Refining a helical minibinder against an Acetobacterium DUF4258 protein

The starting design is a 69-residue minibinder with three helices, the second of which lies against the target, a DUF4258 domain-containing protein from Acetobacterium. All structures and binding effects here come from computation rather than experiment.

Target sequence: MKIEDLRGLYEKDVVFFTQHVIERCKQRNIRPKHIRIAVMSGSIIEDYPDDFLTPSCLILGYIAPDTPLHIVIASNGESAKIVTAYYPDPDKWMSDMKTRKEFEQ

Starting design: SKEAFDEIMEEVREATKEAKTKEELLQKMLETFIDILREYRAIDGLSKEEYNTGEKNFMEFFFELKKNQ

Predicted starting complex, target first:
């Protein structure tokens, strides 16, 4: 999946939210405008082209210079669905917010 | 884990309770489960094996539901 294609879907107004993601974003104080900002300026950090049903990916974007946002998007190339969005937990992600920390025993 | 699977299935049941036909129910169940599993993979860092196991367990359950018509 390419970030430019996802940005094109935003331009076509075919990026959709489920009720699940609306509820999660409300709980996390994430607005749809934050998600759009992160996609327009961000990058794909995990790509799942072989996911069942549709391809999906994890995007890192910054909604402010020190405020990273992670977004999971699924798309068939004609439309996209926001699966979830969250602020990355520094206990789970390295300081670059795109490299997962190893599980320590 | 079984507990994580059960939590996902509870959310699936809530998301699908307004379905009017069996075809609509089955389609919404499938989509909802996969979306929540993708969320868990991102936030909790599911390995490829963990993700594939969750998907496999759901597909076995899903096909049994489809057969019981």
């Amino acid at each position: 999946m390419k970030i430019e294609d996802l940005r094109g879907l935003y331009e076509k107004d075919v990026v959709f939210f489920t009720q699940h993601v609306i509820e999660r974003c409300k709980q996390r104080n994430i607005r749809p405008k934050h998600i759009r900002i992160a996609v327009m300026s961000g990058s794909i950090i995990e790509d799942y082209p072989d996911d069942f049903l549709t391809p999906s990916c994890l995007i890192l974007g910054y909604i402010a210079p020190d405020t990273p946002l992670h977004i999971v998007i699924a798309s068939n190339g004609e439309s996209a669905k926001i699966v979830t969005a969250y602020y990355p937990d520094p206990d789970k992600w390295m300081s670059d917010m795109k490299t997962r920390k190893e599980f320590e025993q | 884990s079984k507990e994580a699977f059960d939590e996902i299935m509870e959310e699936v049941r809530e998301a699908t309770k307004e379905a009017k036909t069996k075809e609509e129910l089955l389609q919404k169940m499938l989509e909802t489960f996969i979306d929540i599993l993708r969320e868990y993979r991102a936030i909790d860092g599911l390995s490829k094996e963990e993700y594939n196991t969750g998907e496999k367990n759901f597909m076995e359950f899903f096909f049994e539901l489809k057969k019981n018509q």

Along helix 2, the binder's L30 and I34 rest against the target's F52 and L53, a hydrophobic patch on a loop. Binder D35 pairs with target K81, while binder R38 and R41 both form salt bridges with target D51. Binder E39 reaches the target's H20, R24, R28 and T84. At the end of the helix, A42 and I43 lie against target Y86, and binder D44 pairs with target K92. From the flanking helices, E11 meets target R24 and binder M59 meets target F52.

The first candidate, L30→E/R38→K/D44→E, is predicted to weaken binding. Glutamate at 30 only grazes target F52, and lysine at 38 lacks the arginine's salt bridge to target D51 and its hydrogen bonds to the loop. Binder E44 still pairs with target K92. The combined loosening around the loop may be responsible, though no single replacement is isolated.

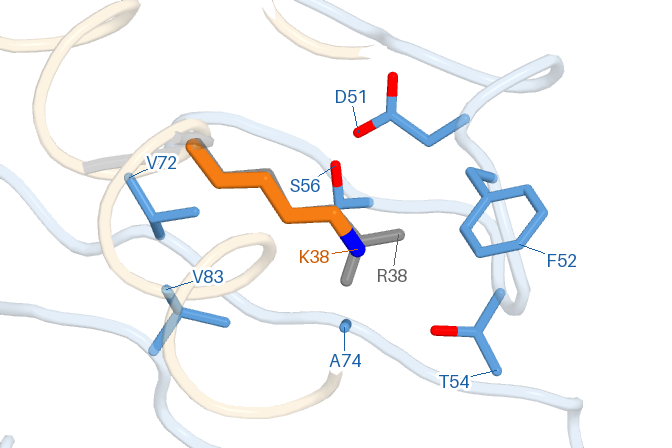
R38→K near target D51, F52 and T54, with the old side chain gray, the new one orange and target residues blue. Throughout, dashed lines are the polar contacts of just the one model drawn; the discussion ignores those that don't recur across predictions.

L30→V/I43→E/Y51→H underperforms the reference, still the starting design, by a wide margin in silico. The smaller valine keeps target L53 but loses F52, and position 51 stays marginal. Binder E43 gains a salt bridge to target R28 and a hydrogen bond to T84, but these may not repay the cost of burying a charge against target Y86.

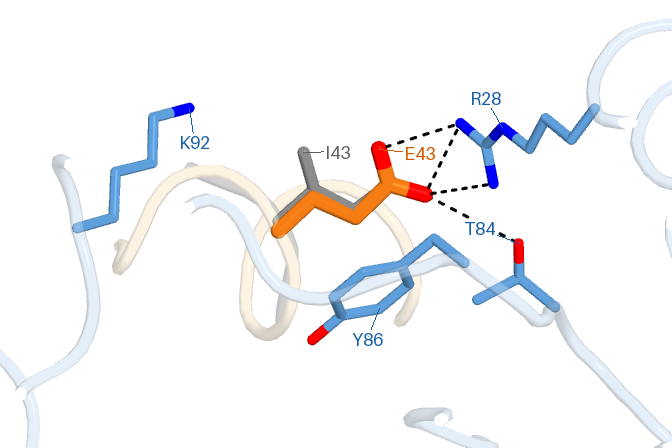
I43→E among target R28, T84, Y86 and K92.

With I34→S/E55→L/F62→S, binding is predicted to weaken. Serine at 34 only skims the target's F52 and L53, while leucine at 55 settles against F52. Binder F62 has no lasting target contact, so any cost of removing its ring may come through the binder's own fold.

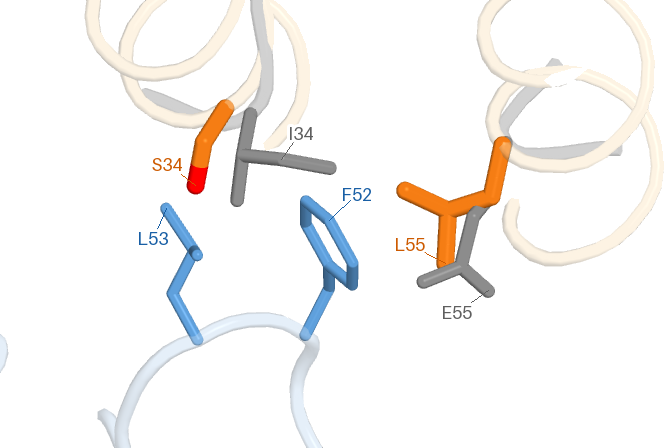
I34→S and E55→L beside target F52 and L53.

The replacements E11→Q/L30→S/M59→Q are predicted to impair binding. Neutral Q11 reduces the salt bridge with target R24 to a hydrogen bond, and S30 nearly leaves the hydrophobic patch, although Q59 stays against target F52. Elsewhere, binder E39 loses its hydrogen bond to target H20, and binder E55 comes close to the like-charged target D51.

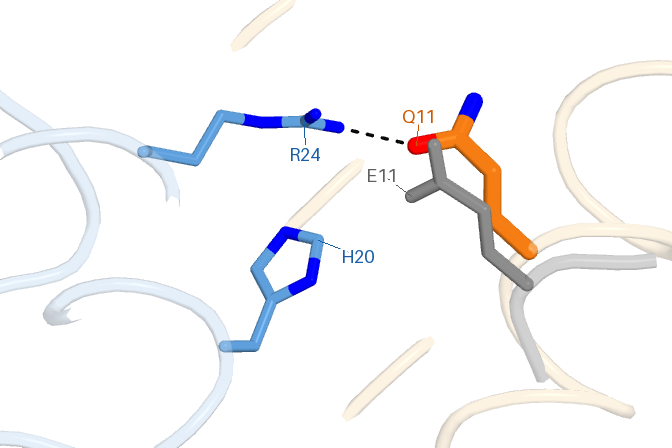
E11→Q next to target H20 and R24.

I34→L/E39→Y/A42→Q is predicted to weaken binding sharply. The binder can no longer be placed reliably, leaving only the old contacts as clues. Tyrosine cannot reproduce the salt bridges from binder E39 to target R24 and R28, and glutamine may be too large for the alanine's place against target Y86.

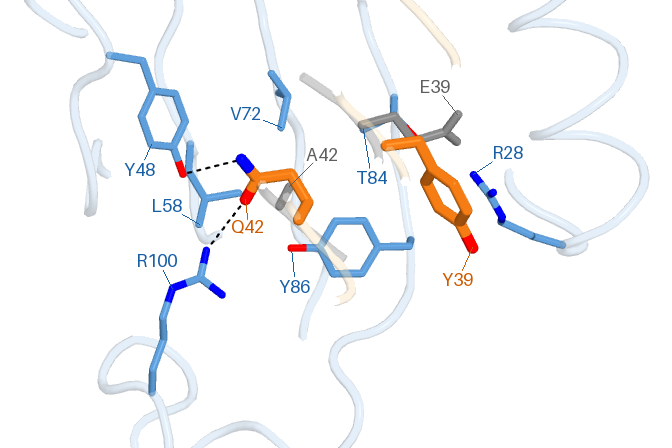
A42→Q and E39→Y with target R28, T84 and Y86.

The candidate I36→L/R38→K/E55→L is predicted to strengthen binding and becomes the reference. Leucine at 36 keeps the contact with target H20. Lysine at 38 gives up the salt bridge to target D51 but still bonds to the backbone of target T54. Leucine at 55 nestles against target F52, which the glutamate hardly reached. Covering that aromatic ring with a nonpolar side chain is a plausible source of the gain, though the replacements cannot be credited separately.

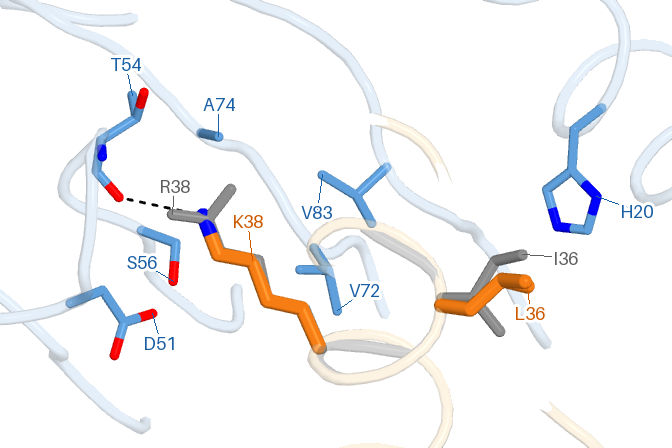
R38→K and I36→L with target H20, D51, T54 and S56.

Built on this new reference, E11→Y/R41→Y/A42→Q underperforms badly in silico. No dependable binding arrangement emerges. The tyrosines remove the charges that paired binder E11 with target R24 and binder R41 with target D51, and glutamine may again crowd position 42.

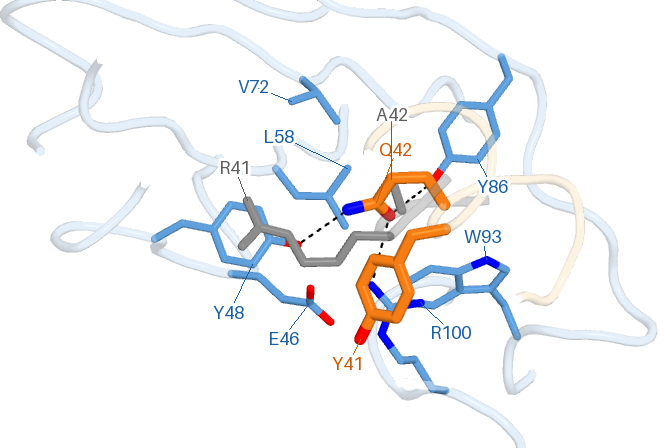
A42→Q and R41→Y near target Y48, Y86 and R100.

L30→F/E39→L/Y51→S is predicted to impair binding severely. Binder F30 stays on target L53, and binder S51 now contacts target F52. Leucine at 39 still lies against target T84 but forfeits all the glutamate's salt bridges and hydrogen bonds, suggesting that this basic site needs a complementary charge as well as a fitting shape.

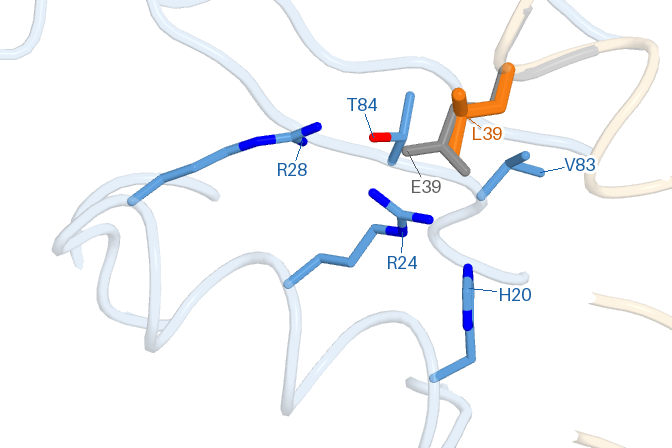
E39→L facing target H20, R24, R28 and T84.

Next, R13→L/K38→R/L55→R is predicted to weaken binding. Position 13 stays off the interface. The restored R38 regains its salt bridge to target D51 but also approaches the positive target K81. Binder R55 still touches target F52, though a charged side chain may cover the ring less favorably than leucine.

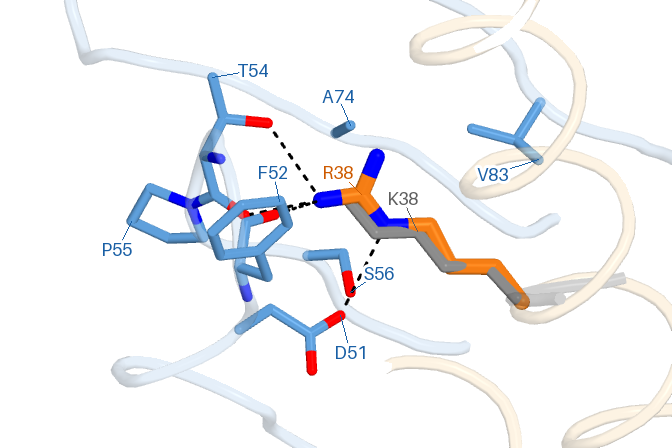
K38→R beside target D51, F52, T54 and S56.

For D35→Y/K38→R/A42→M, binding is predicted to weaken greatly. Binder Y35 trades the salt bridge with target K81 for packing, and binder E31 takes over the pairing. The longer M42 reaches target L58 and V72. Binder R38 pairs with target D51, while binder R41 loses its hold on target Y48, D51 and S56, perhaps because the added bulk shifts the helix.

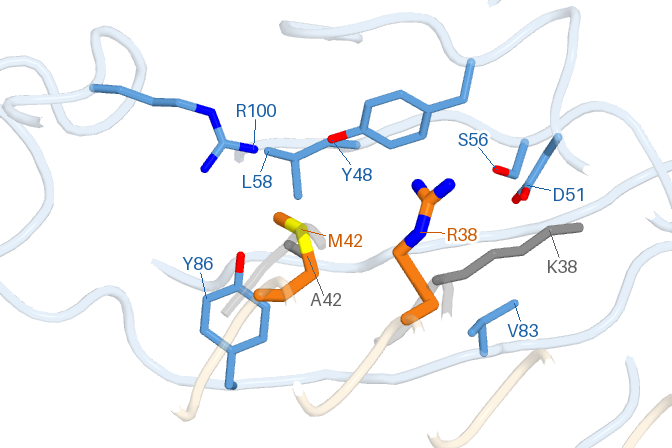
K38→R and A42→M among target Y48, D51, L58 and Y86.

E11→D/K38→R/R41→K markedly underperforms in silico. Every charge is preserved, and all three new residues form salt bridges. However, K41 lacks the hydrogen bonds to target S56 and R100, and binder A42 and I43 lose contacts with target Y86 and K92 respectively. Arginine's reach and branched tip may help seat this end of the helix in a way that charge alone cannot.

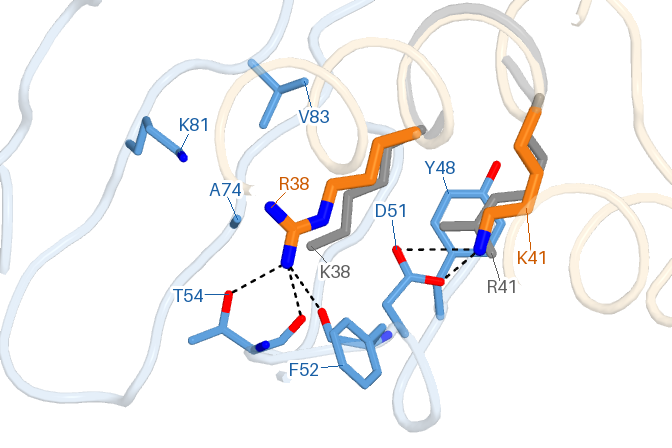
K38→R and R41→K near target Y48, D51 and T54.

The combination L30→Y/K38→R/M59→E is predicted to impair binding substantially. Binder Y30 covers target F52 and L53, and binder R38 recovers its bonds to the loop, but glutamate at 59 abandons the methionine's contact with F52. Putting a charge in that nonpolar position may outweigh the new contacts.

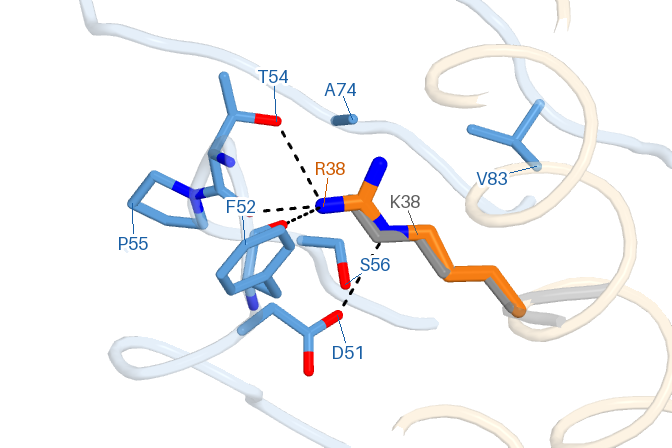
K38→R against target D51, F52, T54 and S56.

L30→E/K38→H/E39→Y is predicted to weaken binding drastically. The binder's placement becomes uncertain, so its new contacts cannot be read. As with the earlier replacements of binder E39, losing the negative charge opposite target R24 and R28 is a likely contributor.

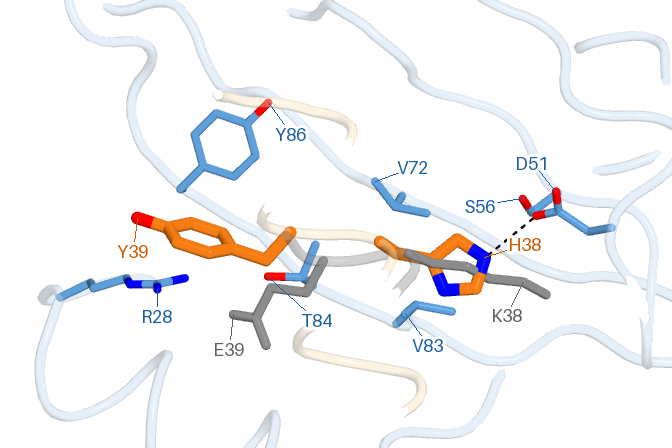
K38→H and E39→Y with target R28, D51 and T84.

I34→V/K38→R/N68→S is predicted to leave binding about the same, and the reference stands. Binder V34 touches target L53 as well as F52, binder R38 pairs with target D51, and position 68 stays clear of the target. Either lysine or arginine seems workable at 38.

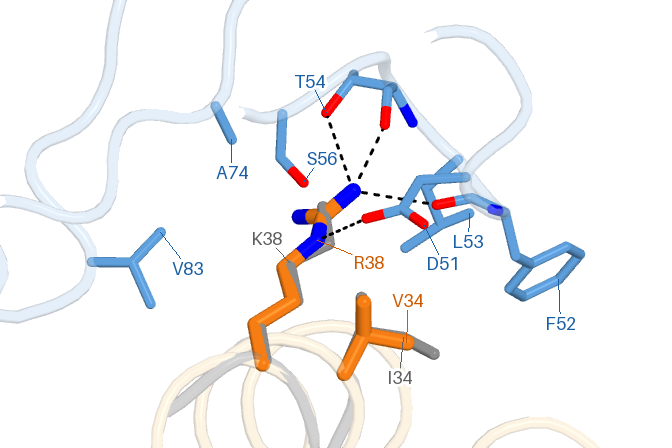
K38→R and I34→V beside target D51, F52 and L53.

In silico, L36→R/R41→P/G45→E underperforms heavily. It yields no trustworthy arrangement on the target. Proline removes the side chain that engaged target Y48, D51 and S56, and probably distorts helix 2 as well. What the new charges at 36 and 45 contribute is unclear.

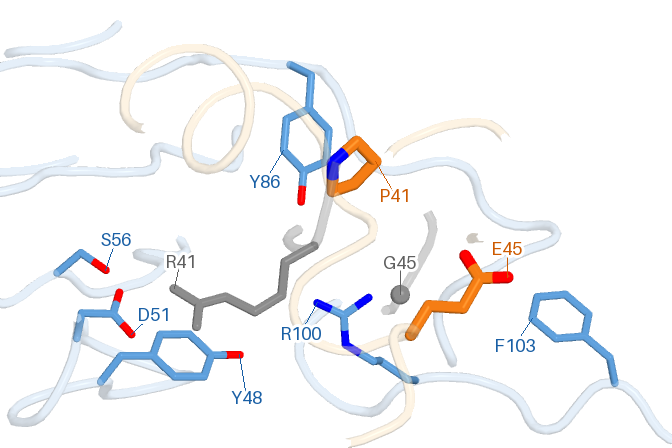
R41→P and G45→E, laid onto the reference's pose, near target Y48, D51 and R100.

E31→I/I34→S/N68→S is predicted to improve binding, and all three replacements carry forward. Binder I31 lightly brushes target L53 and K81, while binder S68 remains off the interface. Serine at 34 sits against target F52 and L53 and hydrogen-bonds to the F52 backbone. Binder K38 now bonds to that backbone too, and pairs with target D51. A small polar residue may let the loop fit more closely, but context seems to matter: the same serine hardly met the loop in the earlier candidate containing F62→S.

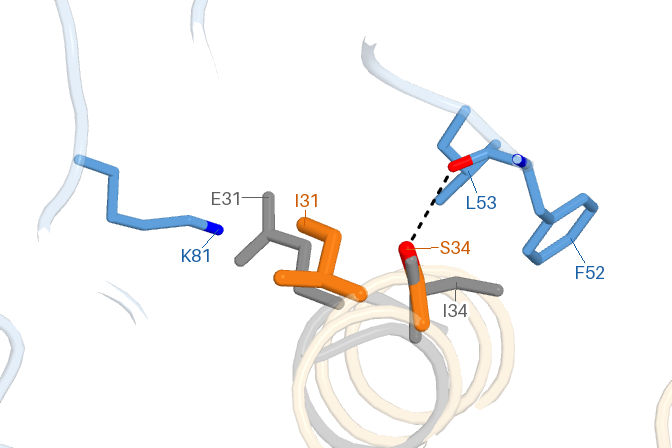
I34→S and E31→I with target F52, L53 and K81.

Against the updated reference, A15→L/L30→E/S47→T performs about equally in silico and is not kept. Binder L15 gains contact with target H20, and binder T47 makes no steady contact. Glutamate at 30 lies against target F52 and L53, presumably through its carbon chain, so leucine appears dispensable there in this setting.

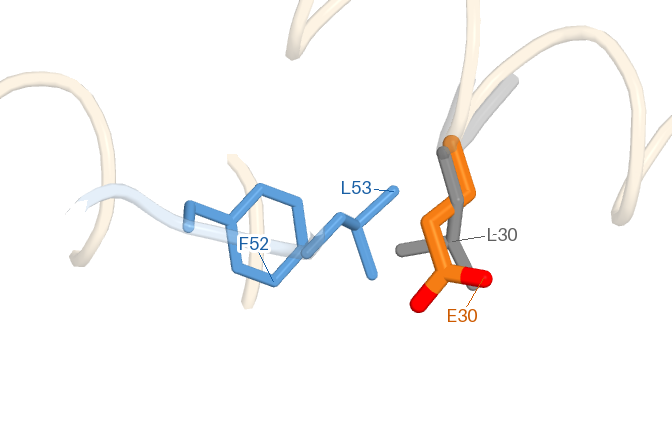
L30→E beside target F52 and L53.

K38→V/A42→M/L55→W is predicted to impair binding strongly. Short, neutral V38 loses the salt bridge to target D51 and the bond to the F52 backbone, and binder S34 also lets go of F52. Binder M42 extends to target Y48, L58 and V72, and binder W55 spans target F52 and L53. The extra hydrophobic contact apparently cannot replace the polar grip on the loop.

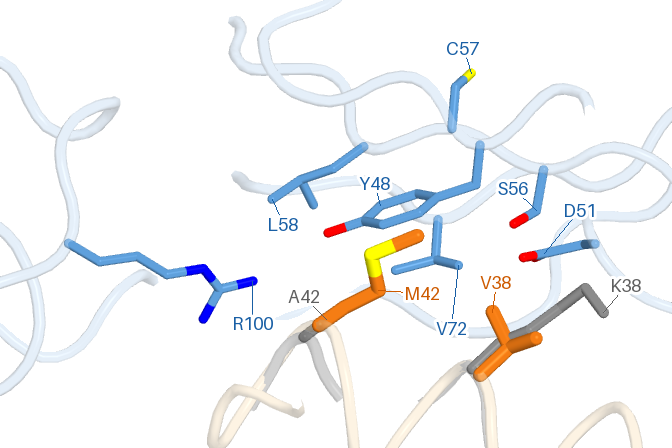
A42→M and K38→V among target Y48, D51, L58 and V72.

With E11→Q/S34→T/R41→D, binding is predicted to weaken steeply. Binder Q11 keeps only a hydrogen bond to target R24, and binder T34 retains the packing but loses the bond to the target's F52 backbone. Aspartate at 41 sheds the arginine's contacts and sets a negative charge beside target D51, probably turning attraction into repulsion.

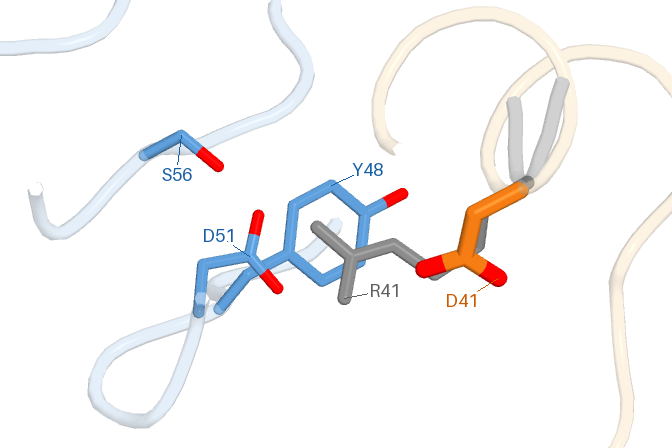
R41→D facing target Y48, D51 and S56.

The best design overall carries E31→I/I34→S/I36→L/R38→K/E55→L/N68→S. It far outperforms the starting design in silico, and its interface is predicted with confidence.

Final design: SKEAFDEIMEEVREATKEAKTKEELLQKMLITFSDLLKEYRAIDGLSKEEYNTGLKNFMEFFFELKKSQ

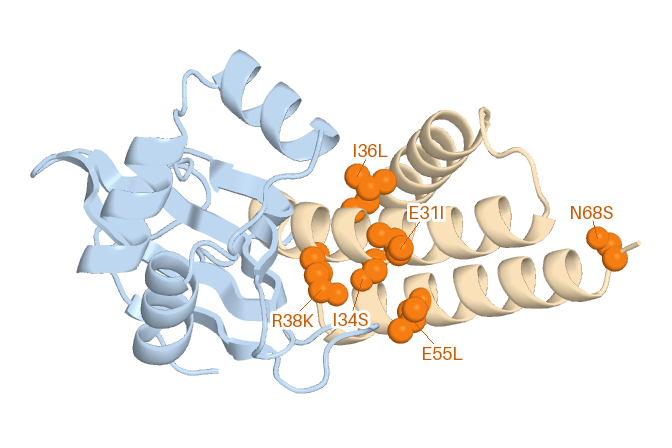
The final complex, with the target pale blue, the binder pale orange and side chains that differ from the start as orange spheres.

The predictions favor a binder whose second helix matches the target's charges. They point to glutamate at 39 for target R24 and R28, arginine at 41 for target Y48, D51 and S56, and lysine or arginine at 38 for the loop around D51. Acidic residues at 11, 35 and 44 supply partners for target R24, K81 and K92, and a small alanine at 42 suits the approach to target Y86. Around target F52, the favored arrangement combines nonpolar cover from binder L55 and M59 with a backbone hydrogen bond from binder S34, while position 30 appears more tolerant.

The predictions disfavor removing the charge at 39, replacing arginine at 41 even with lysine, enlarging 42, placing acids at 43 or 59, and possibly losing the ring at 62. Each of these lessons is inferred from replacements made in groups. Together they favor adding hydrophobic contact around target F52 only where the charged and hydrogen-bonded contacts of helix 2 can stay in place.